Nanobody substitutions against D-aminoacyl-tRNA deacylase

Target, D-aminoacyl-tRNA deacylase from Digenea: MRAVVQRVKQASVSVNDSIISQIGRGILVLIGLSRRDTENDMEYMVRKILNIRLFPSQDGIKRWDKSVKDLNLEILCVSQFTLYSELKGNKLDFHYAMDPKLSKDIYSQLINQLKKNYNEDKVKVDW

Starting nanobody: QVQLVESGGGLVQAGGSLRLSCAASESGYTILDMGWFRQAPGPEREFVATIDWSDGLTYYRNSVKGRFTISRDNAKNTVYLQMNNMKPEDTAVYYCAAGGIRLGDTAKVTLYWGQGTQVTVSS

Co-folded model of the target and the binder:
Amino acid sequence: MRAVVQRVKQASVSVNDSIISQIGRGILVLIGLSRRDTENDMEYMVRKILNIRLFPSQDGIKRWDKSVKDLNLEILCVSQFTLYSELKGNKLDFHYAMDPKLSKDIYSQLINQLKKNYNEDKVKVDW
Amino acid sequence: QVQLVESGGGLVQAGGSLRLSCAASESGYTILDMGWFRQAPGPEREFVATIDWSDGLTYYRNSVKGRFTISRDNAKNTVYLQMNNMKPEDTAVYYCAAGGIRLGDTAKVTLYWGQGTQVTVSS
């Protein structure tokens, strides 16, 4: 499991110029999954995403002091299989018809763990 | 804007082969993945195959596994679909699709669709 984390002032996901998900200040997380990913890999990634220090301190002296969790900011998650969100038109659908194992897959569990360990309203997805 | 241009569609006899290609022209976006979808007369486009642009991990619809092969040429921003042992049920309009990202203070993720190319398999 790999992630690219980008600090943002805002981020969005769109399909043919129609925005389907968006956040303000926070992080964009681009998630790469592996068939070998374990429960421990997922738990590690959830902690890393929530606690990586990407924001300055309140007084501005430290550039890398605060996490998204510390500042109660938003998270937009995007999987490497971004195209799977189009299986059911413009609506996000958790049912992946091309692979039942992928519909039960680590990505959905990762999102659920982020929401569980943070704030459901602050975690947005590409699907 | 990104534009996707499909080519290689046409008429083929059952058991025959076709190769589709799709070239992406892009400005300011990094391709995350590319893939192929198809639509027969009916309600929805169905997934056929995808390829991750960075590591080449592939994924296929079960009904095409072993017959179709997706591949990429990152230097040309081009995805290919080699379709072998074709069957009448493979008849559809085939659409190229790409997921792209632009990073920065204002980040954007977007999905792009091609215009489609007709593939017809005769018995």

The site centres on a target strand running from Q10 to V15. The binder's CDR3 lies alongside it, with D105, A107, V109 and L111 making backbone hydrogen bonds as in a β-sheet. Other binder residues cover target L28 and L30 and a helical patch that includes L83 and L87. Numbering is sequential along each chain, rather than by an antibody scheme. All structures and binding effects here are computed, not measured.

What does A107→G + K108→R do to binding? Predicted binding becomes much weaker. Binder A107 pairs with the backbone of target Q10 and S12, while K108 only grazes S12. The variant cannot be placed reliably. Glycine's flexibility may loosen the paired strand, but its effect is not isolated.

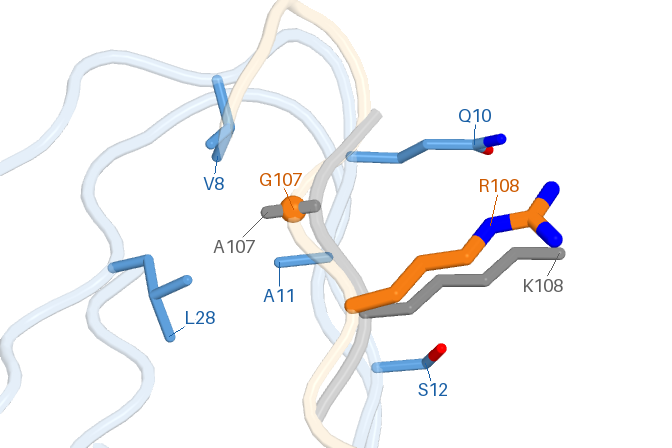
A107→G + K108→R near target Q10, A11 and S12, with old side chains gray, new ones orange and target residues blue. The close-ups each come from a single predicted structure, whose polar contacts are dashed; a bond that most other predictions lack is treated as absent in the text.

Is G104→H + T110→L at least as good as the starting design? No, it is predicted to fall short. Binder G104 lies close to target Q6, R7 and V8, and T110 hydrogen-bonds to target S14. No dependable pose emerges, but histidine may crowd the loop, and leucine lacks threonine's hydroxyl.

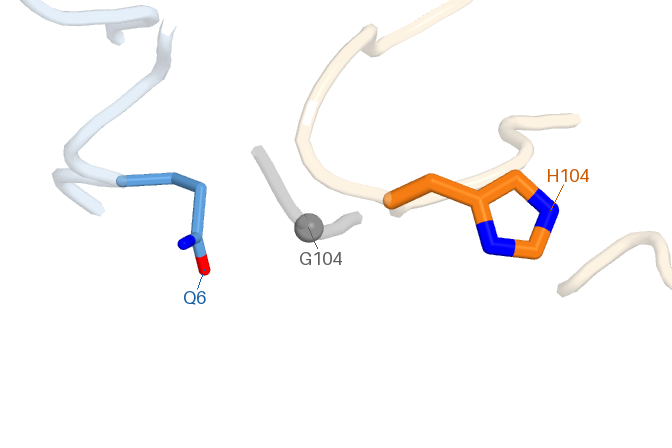
G104→H beside target Q6.

Does Y59→F + T106→Y strengthen, weaken or preserve binding? It strengthens it, by this prediction. In CDR2, removing the hydroxyl at position 59 trades a hydrogen bond to target D99 for packing against target A97 and P100. In CDR3, Y106 gives up threonine's hydrogen bond to target Q10 and rests against K9 and Q10. Either ring may help by burying more surface. Both substitutions are carried forward.

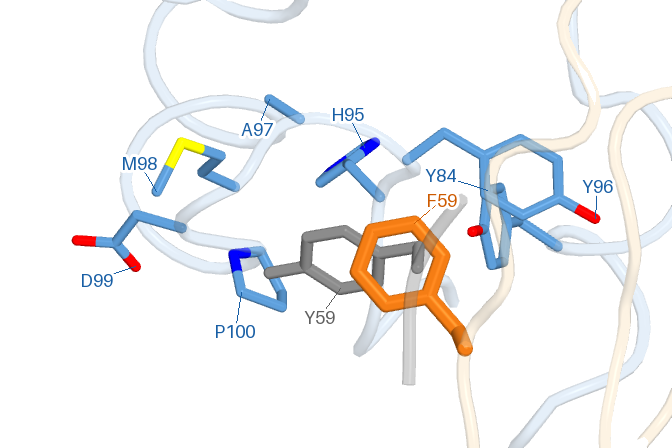
Y59→F near target A97, D99 and P100.

What consequence does D33→S + K108→N + L111→N have? Predicted binding becomes stronger, with a shifted pose. In CDR1, D33's hydrogen bonds to target T82 and L83 give way to S33 touching Y84. Binder N108 replaces a salt bridge to target D17 with hydrogen bonds to S12 and S14. Binder N111 loses leucine's backbone pairing and its contact with target L83 and E86, but stays against V15 and hydrogen-bonds to N16. Small amides plausibly suit this polar strand edge. All three substitutions are kept.

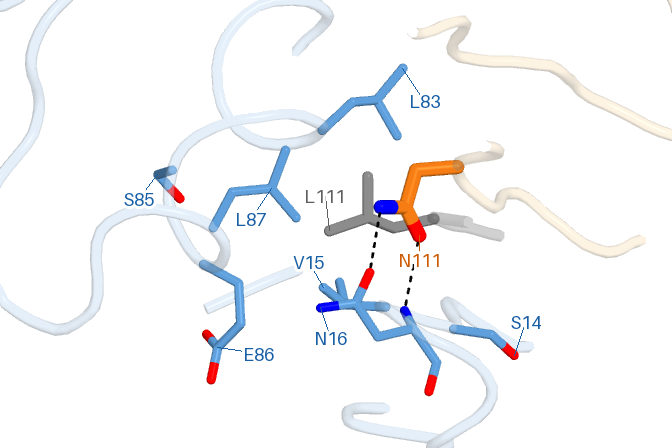
L111→N near target V15, N16, L83 and E86.

Does D105→P + T110→S at least match the best design so far? No, it is predicted to fall far short. Binder P105 retains the backbone pairing with target K9 and Q10 but loses the salt bridge to K9. Binder S110 hardly reaches target S14, to which threonine hydrogen-bonds. The pose shifts, perhaps because the strand is loosened at both ends.

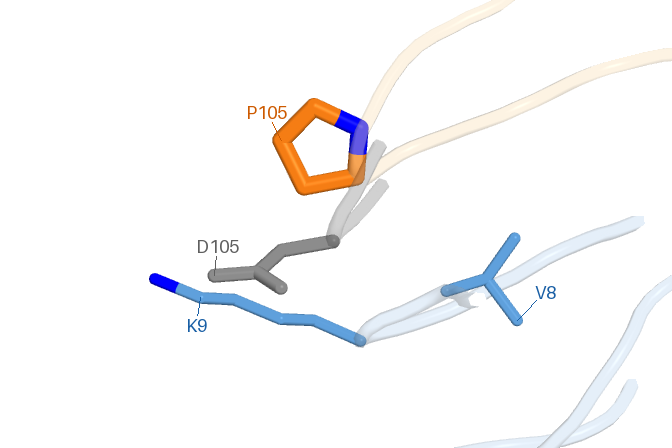
D105→P beside target V8 and K9.

Would L32→F + G104→K + D105→W strengthen, weaken or preserve binding? It greatly weakens it, as modelled. Binder L32 nestles against target L30 and L83, G104's backbone bonds to target Q6, and D105 pairs its charge with target K9. The variant has no trustworthy pose; three larger side chains may be more than the site can accommodate.

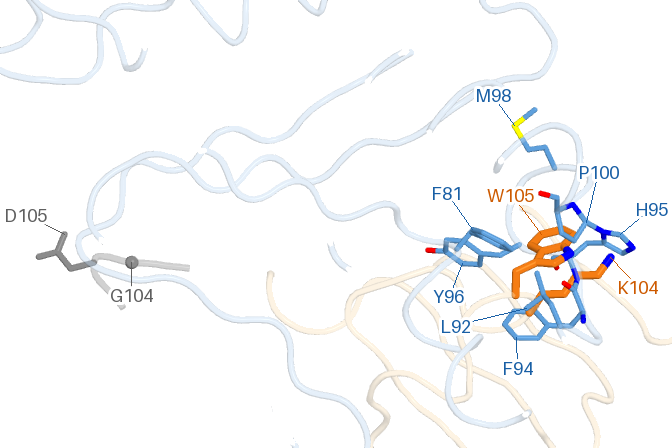
D105→W + G104→K, with the variant laid onto the earlier pose, near target F81, F94 and Y96.

How does L32→Q + I101→V + V109→P affect binding? Predicted binding becomes much weaker, and the binder's placement is uncertain. The original residues all meet hydrophobic target side chains: L32 meets L30 and L83, I101 meets L28, and V109 meets V78 and L83. V109 also pairs with the backbone of target S12 and S14. Proline has no amide hydrogen to donate, making it a plausible but unproven cause.

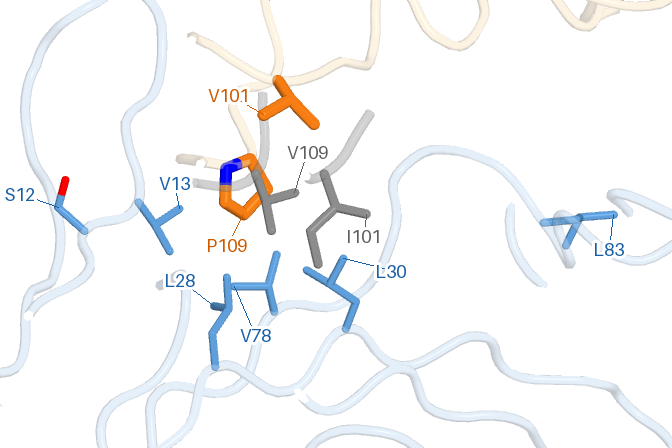
V109→P + I101→V near target S12, L28 and V78.

Is G99→R + T110→S at least as good as the best design so far? Yes, it is predicted to roughly match it. Binder G99's backbone bond to target Y84 is replaced by an arginine that forms a salt bridge with D126, bonds to the S79 backbone and leans on Q80 and L83. Binder S110 again loses the hydrogen bond to target S14, and the pose shifts. Gains and losses may cancel, and the variant is not adopted.

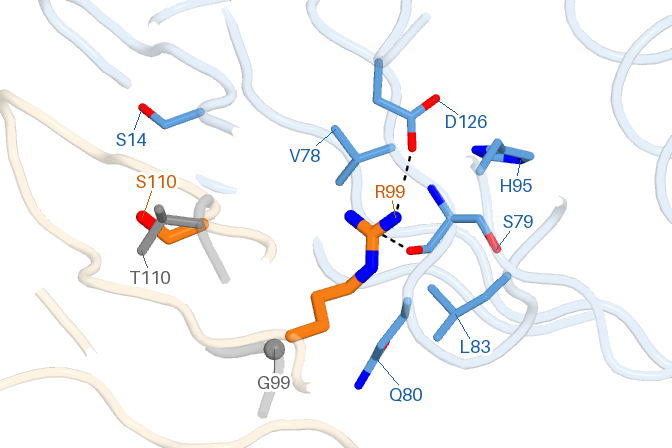
G99→R + T110→S near target S14, S79 and D126.

Is S33→E + F59→I + D105→P expected to strengthen, weaken or preserve binding? It is expected to weaken it. Binder E33 touches target Y84 as serine does. However, I59 makes no lasting contact, whereas F59 lies along target H95 to M98, and P105 gives up the salt bridge to target K9. Either loss could contribute.

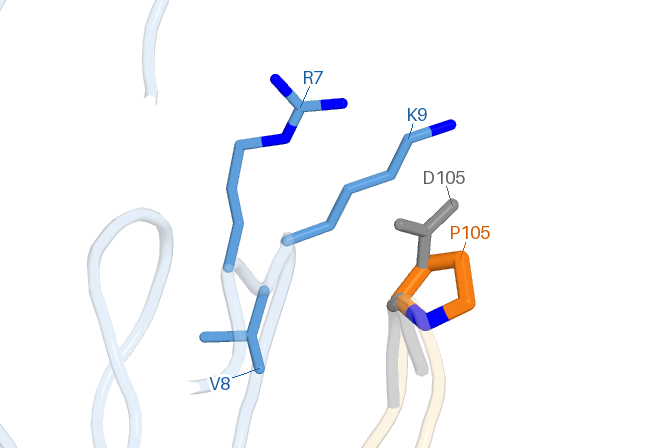
D105→P near target R7, V8 and K9.

What happens to binding with S33→D + D52→E + L103→M + N111→Y? It becomes weaker in the prediction. Binder D33 meets target L83 instead of Y84, E52 gains a salt bridge to target R2, and M103 adds target L28 to its Q6 contact. Binder Y111 pairs with the target strand and reaches T82, L83 and E86. These gains do not explain the decline, although the shifted pose costs other contacts, including binder G104's bond to target Q6.

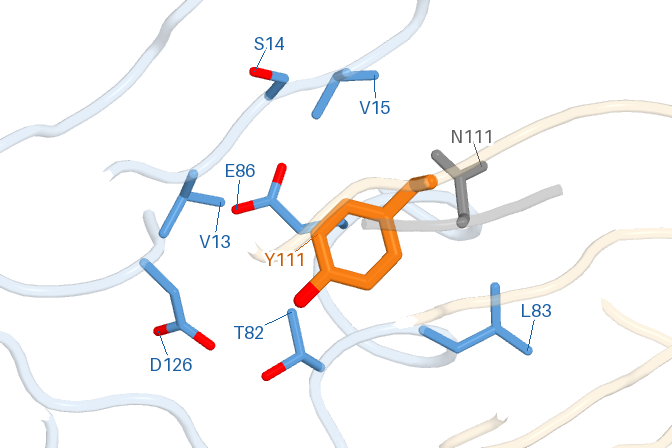
N111→Y among target V13, V15, T82 and L83.

Does I101→R + N111→Y meet the bar set by the best design so far? No, it is predicted to miss by a wide margin. Binder I101's hydrophobic contact with target L28 disappears, and arginine only brushes Q6 and L30. Binder Y111 meets target V13 and V15 and pairs with the strand, but in a different overall pose. A charge near the leucines, or extra bulk at 111, may displace the binder.

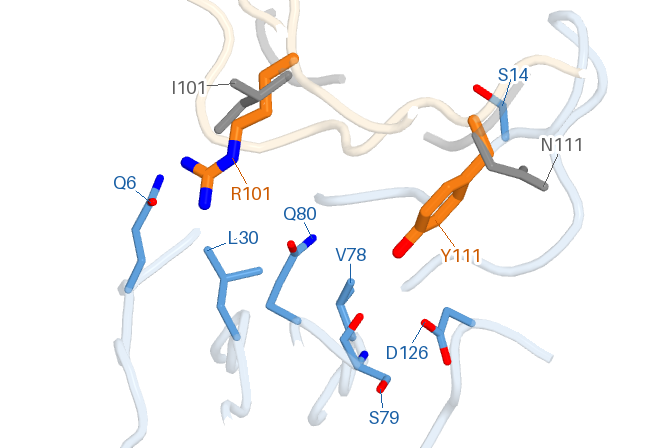
N111→Y + I101→R, with the old binder laid onto the new pose, near target Q6, S14, L30 and S79.

Does F59→Y + T110→H + N111→M strengthen, weaken or preserve binding? It weakens it, by this computation. Binder residue 59 leaves target H95 to M98 for K88. Binder H110 extends from target S14 to N16, while M111 exchanges asparagine's hydrogen bonds for backbone pairing. The shifted pose loses contacts with target Q6, L28 and F94, which may outweigh the gains along the strand.

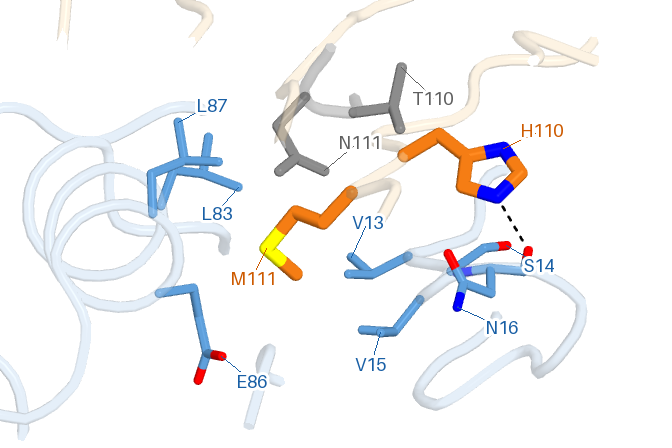
N111→M + T110→H beside target S14, V15 and N16.

What effect does G99→R + D105→P + T110→S + Y112→L have? Predicted binding becomes stronger. Binder R99 forms a salt bridge with target D126 and lies against T82 and L83. P105 keeps its backbone bonds without the salt bridge to target K9, and S110 scarcely contacts target S14. L112 skims target N16, whereas tyrosine has no steady partner. As the pose shifts, binder N111 gains backbone pairing with target S14 and N16. Since D105→P + T110→S fares badly and G99→R + T110→S is neutral, the benefit may arise from the combination or from L112, whose contacts offer little explanation. All four are kept.

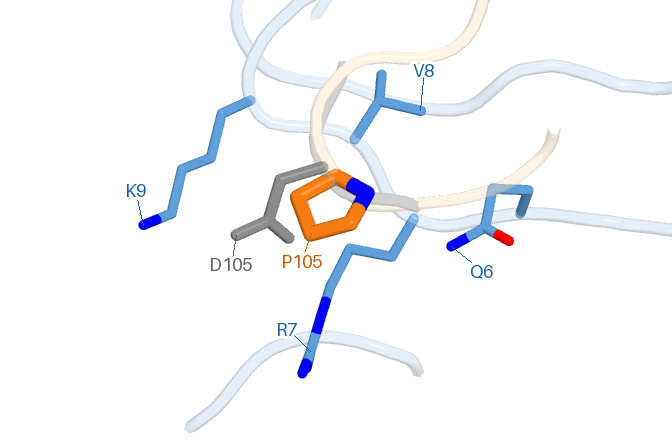
D105→P near target Q6, R7, V8 and K9.

Does F59→Y + R99→A + Y106→N + N108→K hold level with the best design so far? No, its predicted binding is far weaker, with no reliable pose. Alanine cannot keep binder R99's salt bridge to target D126. The other changes alter F59's ring against target Y84 and P100, remove Y106's ring from target K9 and Q10, and replace the N108 amide bonded to target S12. Their separate costs are unknown.

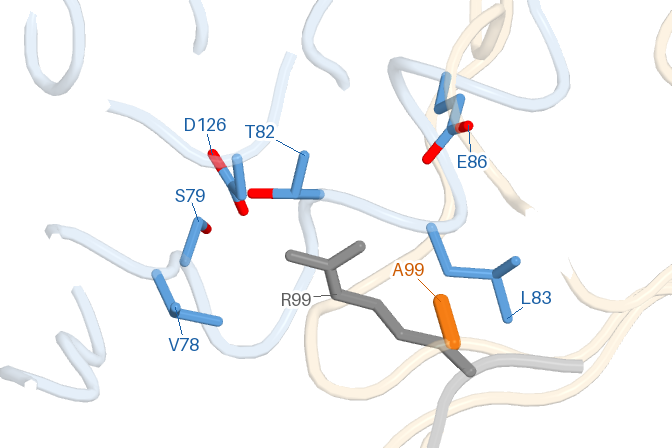
R99→A, with the variant laid onto the earlier pose, near target T82, L83 and D126.

Would F59→L + A97→L + P105→M + V109→S strengthen, weaken or preserve binding? It is predicted to weaken it greatly, and no convincing complex results. Serine probably suits target V13 and V78 less well than binder V109 does. The variant also loses the aromatic ring at 59, replaces the proline beside target K9, and enlarges binder A97, which lightly touches target L83. Any of these could matter.

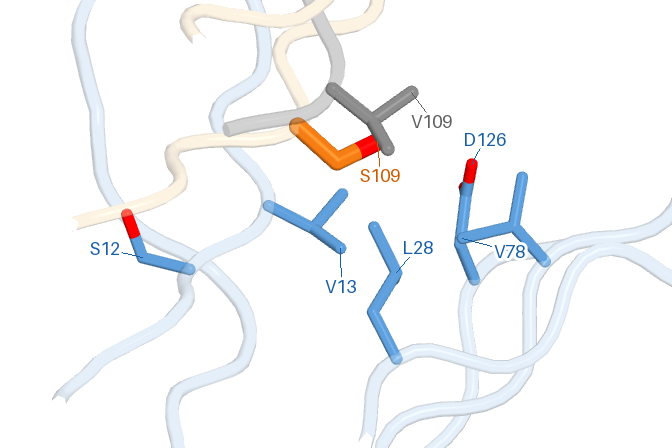
V109→S near target S12, V13 and V78.

The best design overall carries D33→S + Y59→F + G99→R + D105→P + T106→Y + K108→N + T110→S + L111→N + Y112→L. It is predicted to bind far better than the start, with moderate confidence in its modelled interface.

Final nanobody: QVQLVESGGGLVQAGGSLRLSCAASESGYTILSMGWFRQAPGPEREFVATIDWSDGLTFYRNSVKGRFTISRDNAKNTVYLQMNNMKPEDTAVYYCAARGIRLGPYANVSNLWGQGTQVTVSS

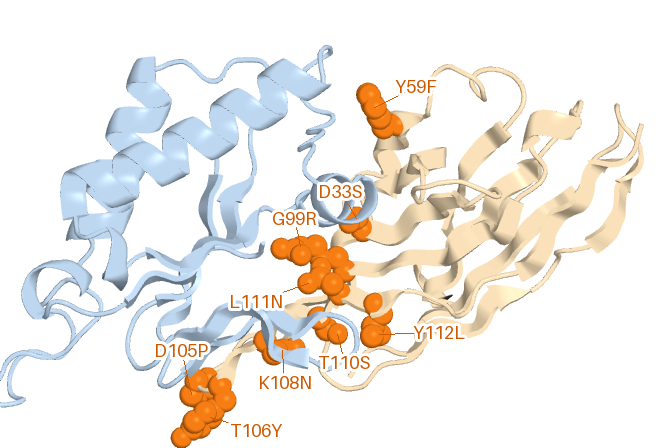
The final complex, with the target pale blue, the binder pale orange and side chains that differ from the start as orange spheres.

The predictions favor a CDR3 that pairs with the target backbone from K9 to N16 through binder positions 105, 107, 109 and 111. Because substitutions come in groups, individual preferences remain inferences. Along this binder strand, the favored pattern is glycine at 104, tyrosine at 106 against target K9 and Q10, alanine at 107, hydrophobic valine at 109 against target V13 and V78, and compact, polar asparagines at 108 and 111. Elsewhere it is leucine at 32 by target L30, a small serine at 33, phenylalanine at 59 by target Y84 and P100, and arginine at 99 reaching target D126. Proline at 105 is favored only alongside binder R99, S110 and L112. The predictions lean against glycine at 107, proline or serine at 109, bulky residues at 104, 110 or 111, acidic residues at 33, and arginine at 101.